# Nanobody design against a VOC family protein

The target was a VOC family protein from Verrucomicrobiae: MSPRPNLTVLRCTDIDVSAAFYRLLGLEFENHRHGTGPDHYAASDRTWTFELYPASAKFPVSQSTRIGFAVDSCDEIAERLQAAGFSLDADPADSPWGRRAVAIDPDGHRVELSSVIST

The starting nanobody, numbered sequentially rather than by an antibody scheme: EVQLVESGGGLVQAGGSLRLSCAASGSGVSTSVMGWYRQAPGKQRVVVASITHSGRTYYSNSVKGRFTISRDNAKNTVYLQMNSLKPEDTAVYYCWLFLYTGEEYWGQGTQVTVSS

In silico complex, binder last:
């Protein structure tokens, strides 16, 4: 069996603000805590877990991170993000890989949004 | 838990002006994003403008330069000054509030009708 990605963890300056950003993409988070570790948010499906952990001196915000999400409409999500006060790095446009936009999460992570090109 | 009370709609001739207002009350509203969406007959509800508690604004391309959003944080009230109105601005305008917990709240809607 070939390996597949099943966990992504982001370190965040403020996990509540990051969770609000990713909820606008359509993710549903649960607040978790493991033992004496920090509170964090987790969004899961059968094959993948996406987690938001607080940053610290030991575990700082990652640099140059890009993460991608396939969404129903990157145009609608990009506008929802902008209306909620978040920024885009690239406006929605057609590309060889479909309709594509790039958002900037609260910590500067590039978040690529892709959807089917509308006819 | 969050309540939005909007006012200011009506009928106006093309080229005219209207001012909408929306007062918010409830938990978390002081750090919210507030704004306006609109829905024309047979169309989807779309963003018009928004403003963060720190005063950063967003405008849709169709209203840039004609509409101005502002906010009175002491009253948790948002205002939309609509100038140079066009018939295509005719819609039901909804006050919108976004909490960084991810919750969205909507007003009842107010009709704006721009006659030619």
């Amino acid at each position: 069996m070939s390996p597949r990605p099943n966990l992504t963890v982001l370190r965040c300056t403020d996990i509540d603000v990051s969770a609000a950003f990713y909820r606008l993409l359509g993710l549903e988070f649960e607040n978790h805590r493991h033992g004496t570790g920090p509170d964090h948010y987790a969004a899961s499906d059968r094959t993948w877990t996406f987690e938001l952990y607080p940053a610290s001196a030991k575990f700082p915000v990652s640099q140059s991170t890009r993460i991608g999400f396939a969404v129903d409409s990157c145009d609608e999500i990009a506008e929802r993000l902008q209306a909620a006060g978040f920024s885009l790095d690239a406006d929605p446009a057609d590309s060889p890989w479909g309709r594509r936009a790039v958002a900037i999460d609260p910590d500067g992570h590039r978040v690529e949004l892709s959807s089917v090109i509308s006819t | 838990e969050v309540q939005l009370v909007e006012s200011g709609g009506g009928l106006v001739q093309a080229g005219g002006s209207l001012r909408l207002s929306c007062a918010a009350s409830g938990s978390g509203v002081s750090t919210s994003v507030m704004g306006w969406y609109r829905q024309a007959p047979g169309k989807q509800r779309v963003v018009v403008a928004s403003i963060t508690h720190s005063g950063r604004t967003y405008y849709s391309n169709s209203v840039k330069g004609r509409f101005t959003i502002s906010r009175d944080n002491a009253k948790n009230t948002v205002y939309l000054q609509m100038n140079s109105l066009k018939p295509e601005d005719t819609a039901v305008y909804y006050c919108w509030l976004f909490l960084y917990t991810g919750e969205e709240y909507w007003g009842q809607g107010t009709q704006v009708t721009v006659s030619s």

All structures and binding outcomes here were predicted, and none was measured.

## CDR2 and its neighbours

Carrying Arg56Leu, the binder was predicted to bind like the starting design, which remained the current lead. Arg56 in CDR2 had hydrogen-bonded to the backbone of target Gly85, whereas leucine only grazed it, so that bond seemed dispensable.

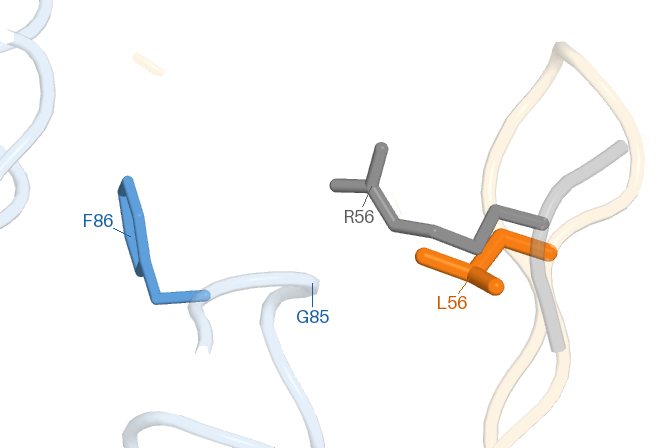
Arg56Leu beside target Gly85 and Phe86, with the old side chain gray, the new one orange and target residues blue. Only one of the repeated predictions is pictured each time, with dashes for its possible hydrogen bonds; the description keeps to bonds found in a majority of the models.

With Ser50Asp and Arg56Thr, the modelled complex appeared far less stable than the lead's, and no reliable pose emerged. Ser50 had touched target Ala83 and hydrogen-bonded to its backbone. Burying a charge there may have been costly, although the swap at 56 could also have contributed.

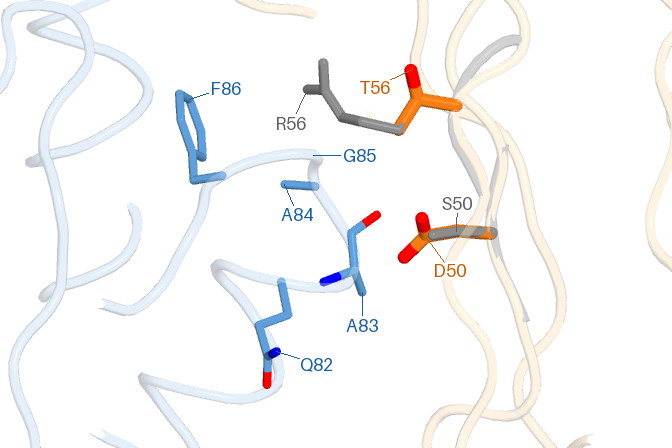
Ser50Asp and Arg56Thr, laid onto the lead's pose near target Gln82 through Phe86.

Predicted binding by the Val33Ile, Tyr58Glu and Gly102Thr mutant trailed far behind the lead's, and its placement was uncertain. Val33 in CDR1 had rested on target Ala84, and Gly102 in CDR3 had brushed target Ala20 and Arg23. Tyr58 had covered target Glu79, Gln82 and Ala83, hydrogen-bonding to Glu79, which a glutamate might repel. No swap could be blamed alone.

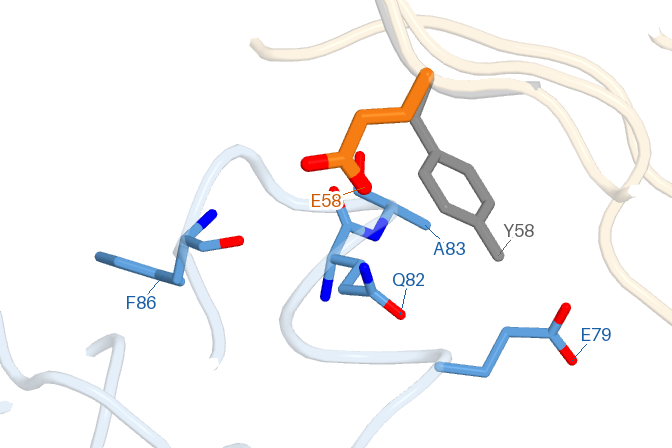
Tyr58Glu, overlaid on the lead's pose beside target Glu79, Gln82 and Ala83.

Under Ser50Asp, Tyr58His and Tyr100Ala, interaction was predicted to be strongly disfavoured relative to the lead, with no convincing pose. Besides altering two CDR2 contact residues, this mutant removed a CDR3 tyrosine that had met target Phe86 and bonded to the backbone of target Ala84. The effects could not be separated.

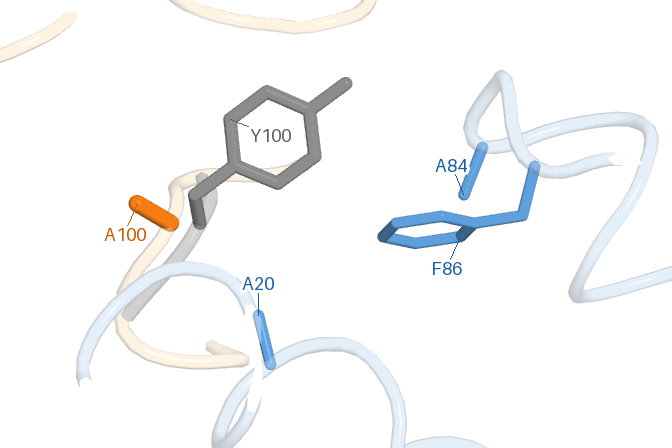
Tyr100Ala, placed in the lead's pose near target Ala20, Ala84 and Phe86.

## CDR3 along the target helices

By the model's reckoning, the Phe98Ile mutant was about as good a binder as the lead, and it was not kept. Isoleucine retained the ring's nonpolar contacts with target Leu24 and Ala84 but missed Ala20. Binder Tyr100 let go of target Ala84 and Phe86, while framework Val47 gained target Ala83, perhaps compensating.

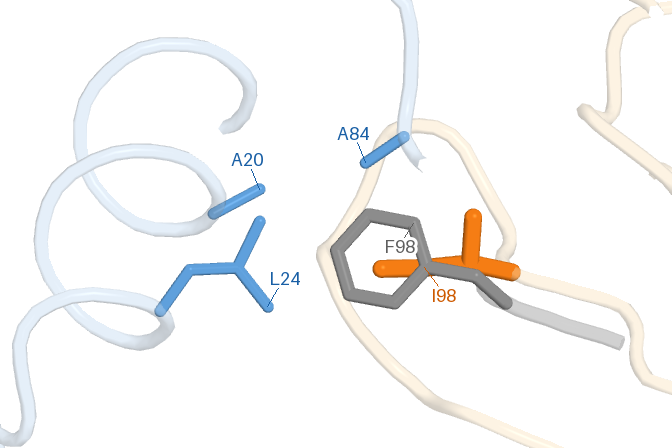
Phe98Ile facing target Ala20, Leu24 and Ala84.

Per the model, binding after Phe98Ile and Glu103Arg moved upward, and this mutant became the current lead. Since Phe98Ile alone had been neutral and produced the same contact changes, the gain pointed to Glu103Arg. Neither residue at 103 touched the target steadily, so contacts did not explain it; longer-range electrostatics was one possibility.

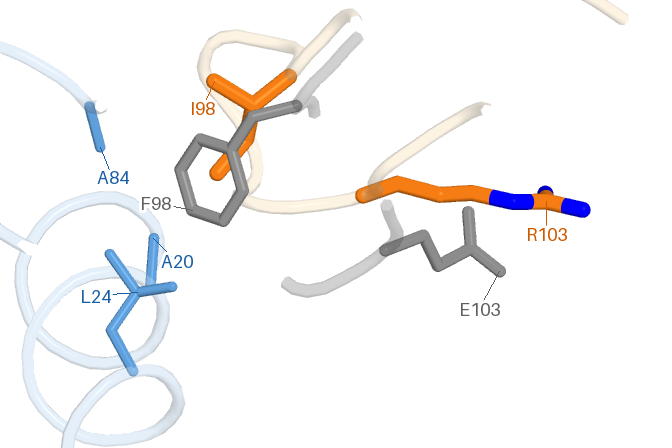
Phe98Ile and Glu103Arg, with target Ala20, Leu24 and Ala84.

Carrying Thr101Gln, the binder was predicted to bind better than the lead, and replaced it. Thr101 had by then only skimmed target Asp16, Ala20 and Arg23. Glutamine lay against Asp16 and hydrogen-bonded through its own backbone to Arg23, suggesting that a longer side chain suited this polar patch.

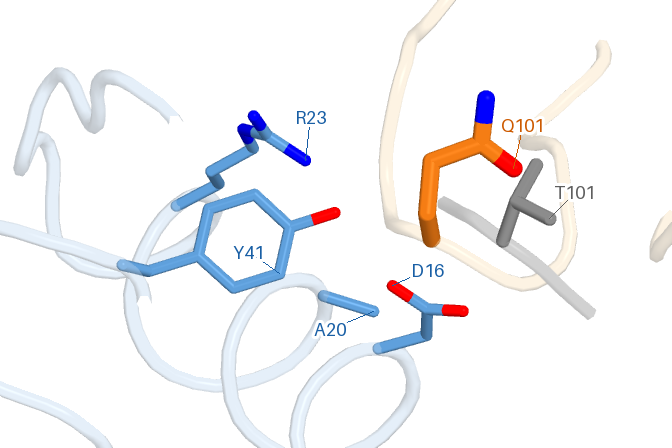
Thr101Gln near target Asp16, Ala20 and Arg23.

With Arg56Val, Tyr100Arg and Gly102Asp, the computed complex appeared much less stable than the lead's and had no dependable pose. Arg56 had bonded to target Gly85, Tyr100 had bonded to target Asp14 while touching Asp16 and Val17, and Gly102 had sat near target Arg23. Every swap altered charge, and any could have been responsible.

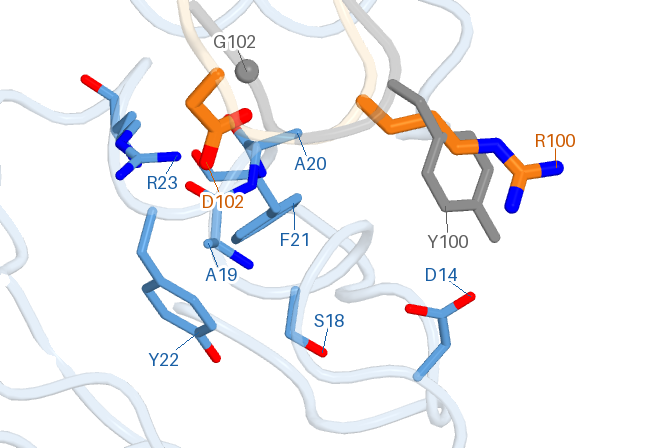
Tyr100Arg and Gly102Asp, superimposed on the lead's pose near target Asp14, Ala20 and Arg23.

## CDR1 and CDR3 around target Ala84

Predicted binding by the Ser32Ala, Val33Thr and Ile98Phe mutant surpassed the lead's, and all three swaps were carried forward. Thr33 kept valine's contact with target Ala84 and added a hydrogen bond to its backbone. The restored Phe98 spanned target Ala20, Leu24, Ala84 and Phe86, while position 32 made no lasting contact before or after. Binder Tyr100 shifted from target Asp14 and Asp16 to Phe86, and binder Gln101 gained target Val17 and a bond to Asp14. The loops seemed to fit better together, but no swap earned sole credit.

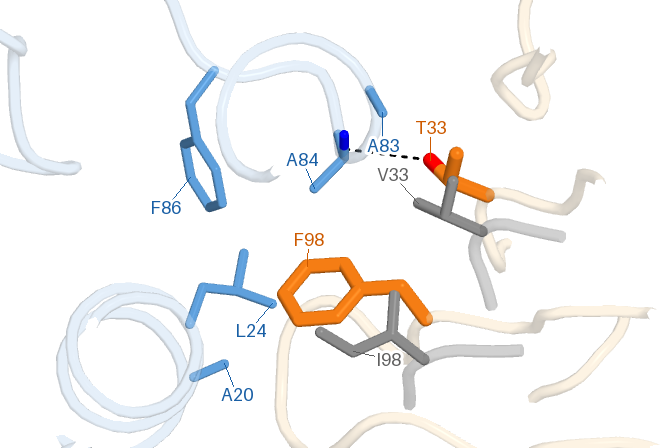
Ile98Phe and Val33Thr around target Ala20, Leu24, Ala84 and Phe86.

Under Phe98Leu and Gln101Thr, interaction was expected to be heavily disfavoured against the new lead. Leucine reached only target Ala84. Threonine made a backbone bond to target Arg23 but gave up glutamine's contacts with target Asp14, Asp16 and Val17. Binder Thr33 disengaged, and Tyr100 traded target Phe86 for a bond to Asp14. The smaller side chains probably left too much surface uncovered.

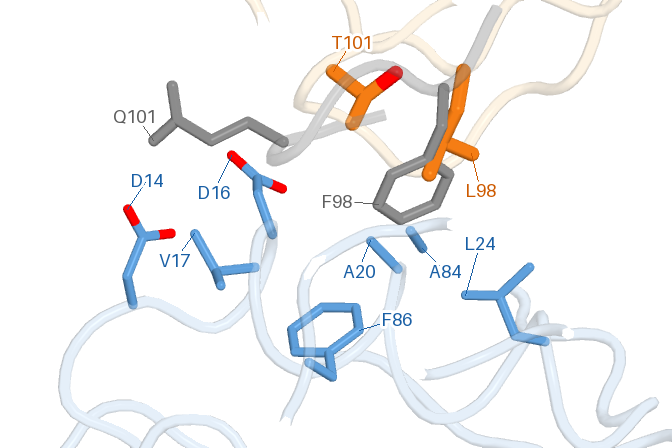
Phe98Leu and Gln101Thr among target Asp14, Asp16, Leu24, Ala84 and Phe86.

By the model's reckoning, the Thr33Arg, Ser50Val and Phe98Gly mutant was a far weaker binder than the lead, and could not be placed reliably. It removed both small polar residues that had bonded to the backbone of target Ala83 and Ala84, as well as the aromatic ring. Lost bonds, crowding by arginine and a cavity at 98 were all plausible causes.

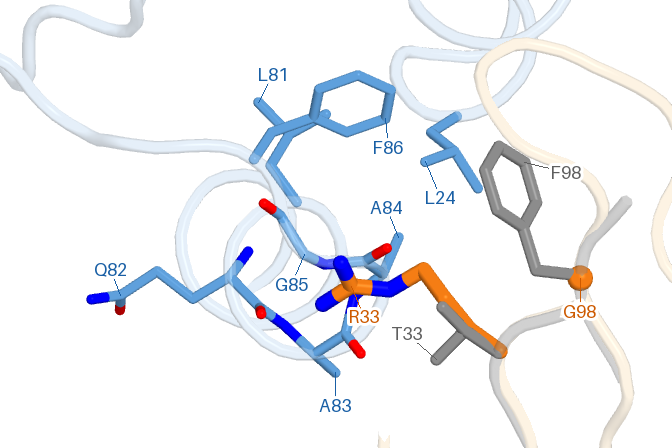
Thr33Arg and Phe98Gly, laid onto the lead's pose near target Leu24, Ala83, Ala84 and Phe86.

## CDR2 and CDR3 across the binding site

Per the model, binding after Tyr100Asp moved neither up nor down appreciably, and the lead stayed. Tyrosine had leaned on target Val17 and Phe86, whereas aspartate scarcely reached the target. Binder Thr33 lost its hydrogen bond and Gln101 its contact with target Asp16, while binder Tyr37 met target Arg80. The ring at 100 thus seemed optional.

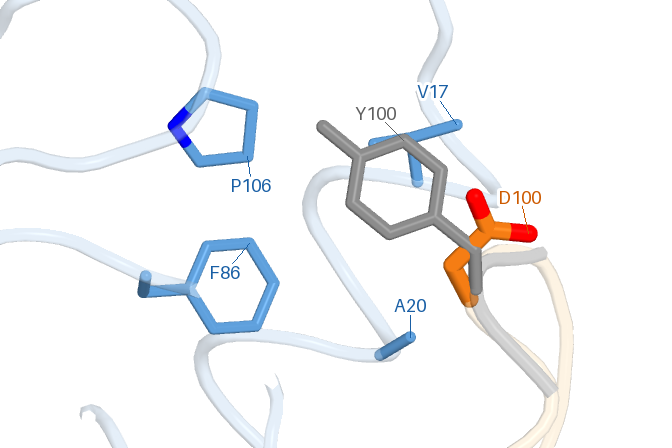
Tyr100Asp near target Val17, Ala20, Phe86 and Pro106.

Carrying Thr52Ser, the binder was predicted to bind like the lead, which was retained. Thr52 in CDR2 had only brushed target Gly85, and serine made no steady contact. Binder Thr33 left target Ala84 and binder Arg56 lost its bond, while Tyr37 again met target Arg80, apparently at little net cost.

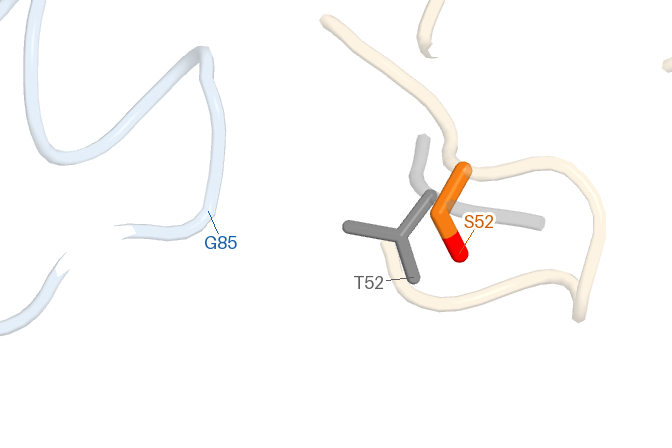
Thr52Ser beside target Gly85.

With Tyr100Ile, the modelled complex appeared about as stable as the lead's, and the swap was not adopted. Isoleucine covered target Val17 and Phe86 as tyrosine had, consistent with their nonpolar character. Once more, the binder lost the Thr33 bond and gained the Tyr37 contact.

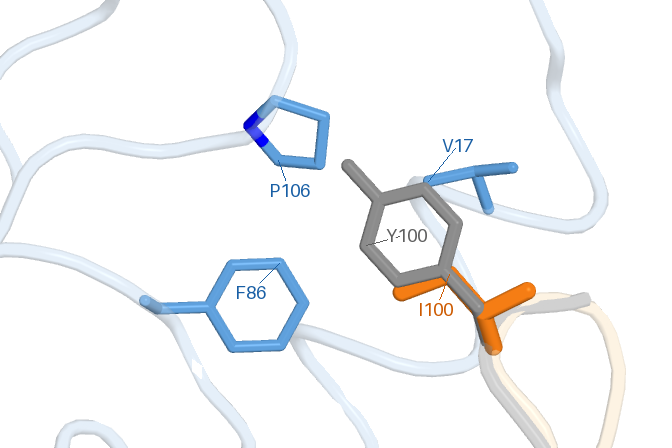
Tyr100Ile with target Val17, Phe86 and Pro106.

Predicted binding by the Phe98Asp and Glu104Asp mutant fell far short of the lead's, without a trustworthy pose. Binder Glu104 had touched target Leu24 and formed a salt bridge with target Arg80, which a shorter acid might not reach. Aspartate at 98 would also put a charge against a nonpolar patch. Either change could have hurt.

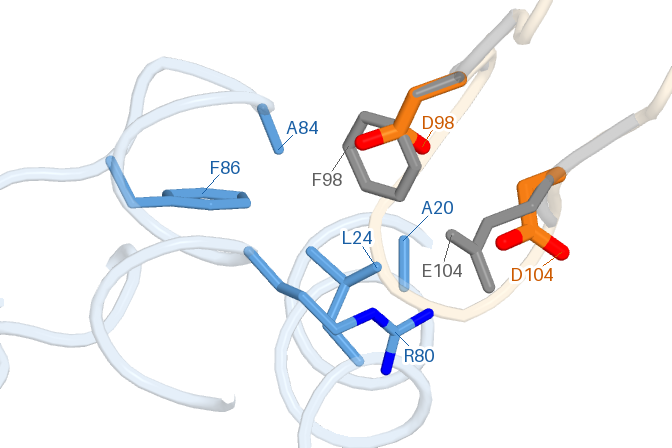
Phe98Asp and Glu104Asp, overlaid on the lead's pose near target Leu24, Arg80, Ala84 and Phe86.

Under Tyr58Trp, interaction was predicted to be essentially unaffected, leaving the lead in place. Tryptophan still covered target Glu79, Gln82 and Ala83, but without the hydrogen bond to Glu79. Binder Thr33 also lost its bond, while Tyr37 touched and bonded to target Arg80. Aromatic coverage seemed to matter more than the hydroxyl.

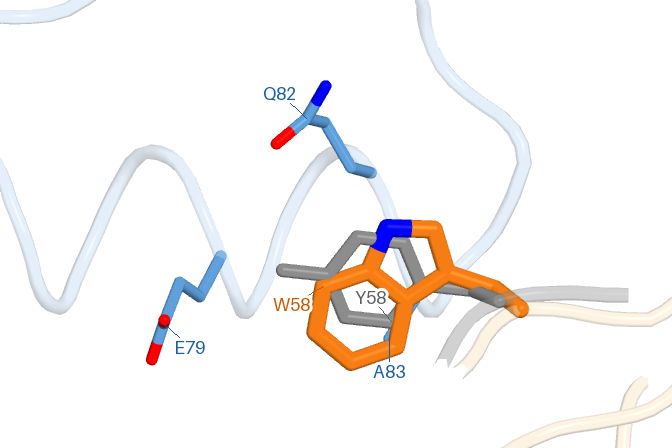
Tyr58Trp beside target Glu79, Gln82 and Ala83.

By the model's reckoning, the Phe98Leu and Tyr100Phe mutant was a much weaker binder than the lead. Leu98 kept only target Ala84, and Phe100 only target Val17. Binder Thr33 and Gln101 lost their hydrogen bonds, and Gln101 also left Val17. The earlier tolerance at 100 made leucine the likelier cause, though it was never tested alone.

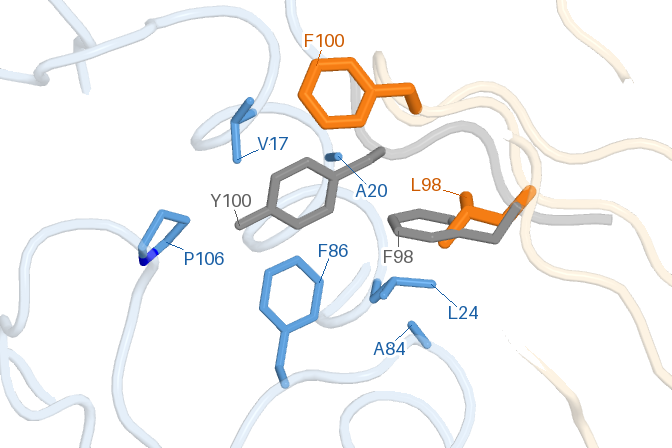
Phe98Leu and Tyr100Phe among target Val17, Ala20, Leu24, Ala84 and Phe86.

Per the model, binding after Gly102Asp moved sharply downward from the lead. The backbone hydrogen bond to target Arg23 survived, so contacts did not explain the drop. The loop may have needed glycine's conformational freedom, or tolerated added negative charge poorly at this spot.

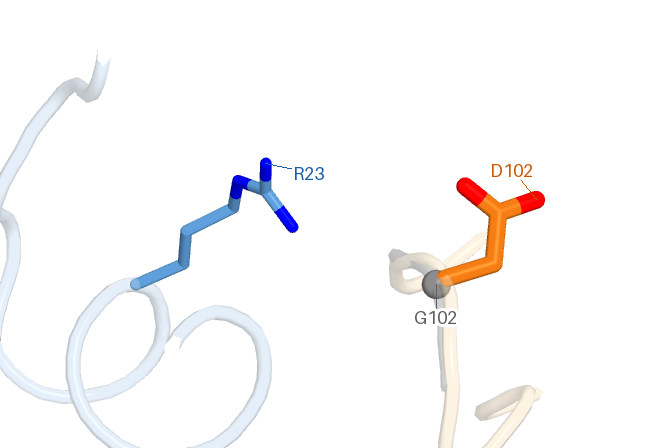
Gly102Asp beside target Arg23.

## The interface as a whole

The best design carried Ser32Ala, Val33Thr, Thr101Gln and Glu103Arg, with Phe98 restored, and was predicted to bind far better than the start, in a confidently modelled pose.

Its sequence: EVQLVESGGGLVQAGGSLRLSCAASGSGVSTATMGWYRQAPGKQRVVVASITHSGRTYYSNSVKGRFTISRDNAKNTVYLQMNSLKPEDTAVYYCWLFLYQGREYWGQGTQVTVSS

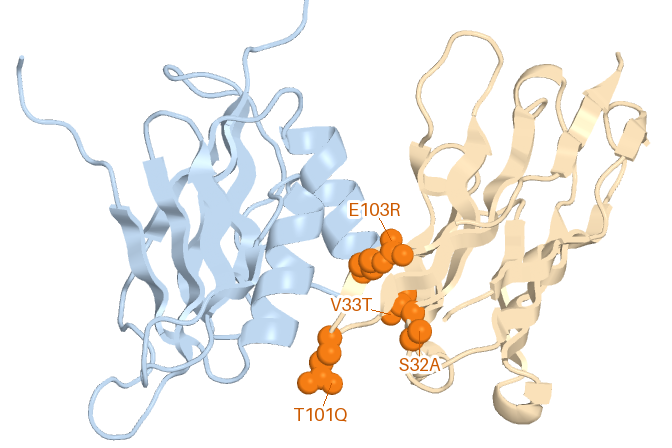
The final complex, with the target pale blue, the binder pale orange and side chains differing from the start as orange spheres.

The predictions favoured a nonpolar centre, with binder Phe98 across target Ala20, Leu24, Ala84 and Phe86, and binder Trp96, Val47 and an aromatic residue at 58 around target Ala83. Small hydroxyl-bearing residues at binder positions 33 and 50 bonded to the target backbone, although the bond from 33 was often lost harmlessly. In CDR3, the favoured arrangement had Gln101 reaching target Asp14, glycine at 102, arginine at 103, and Glu104 paired with target Arg80. Binder positions 52, 56 and 100 tolerated the single swaps tried.

The clearest thing to avoid was aspartate at 102. On evidence from combined swaps only, the predictions also disfavoured acids at 50 and 58, and leucine, glycine or aspartate at 98. Isoleucine at 98 had been tolerated in an earlier background, suggesting that shape and surroundings mattered there as well as nonpolar character.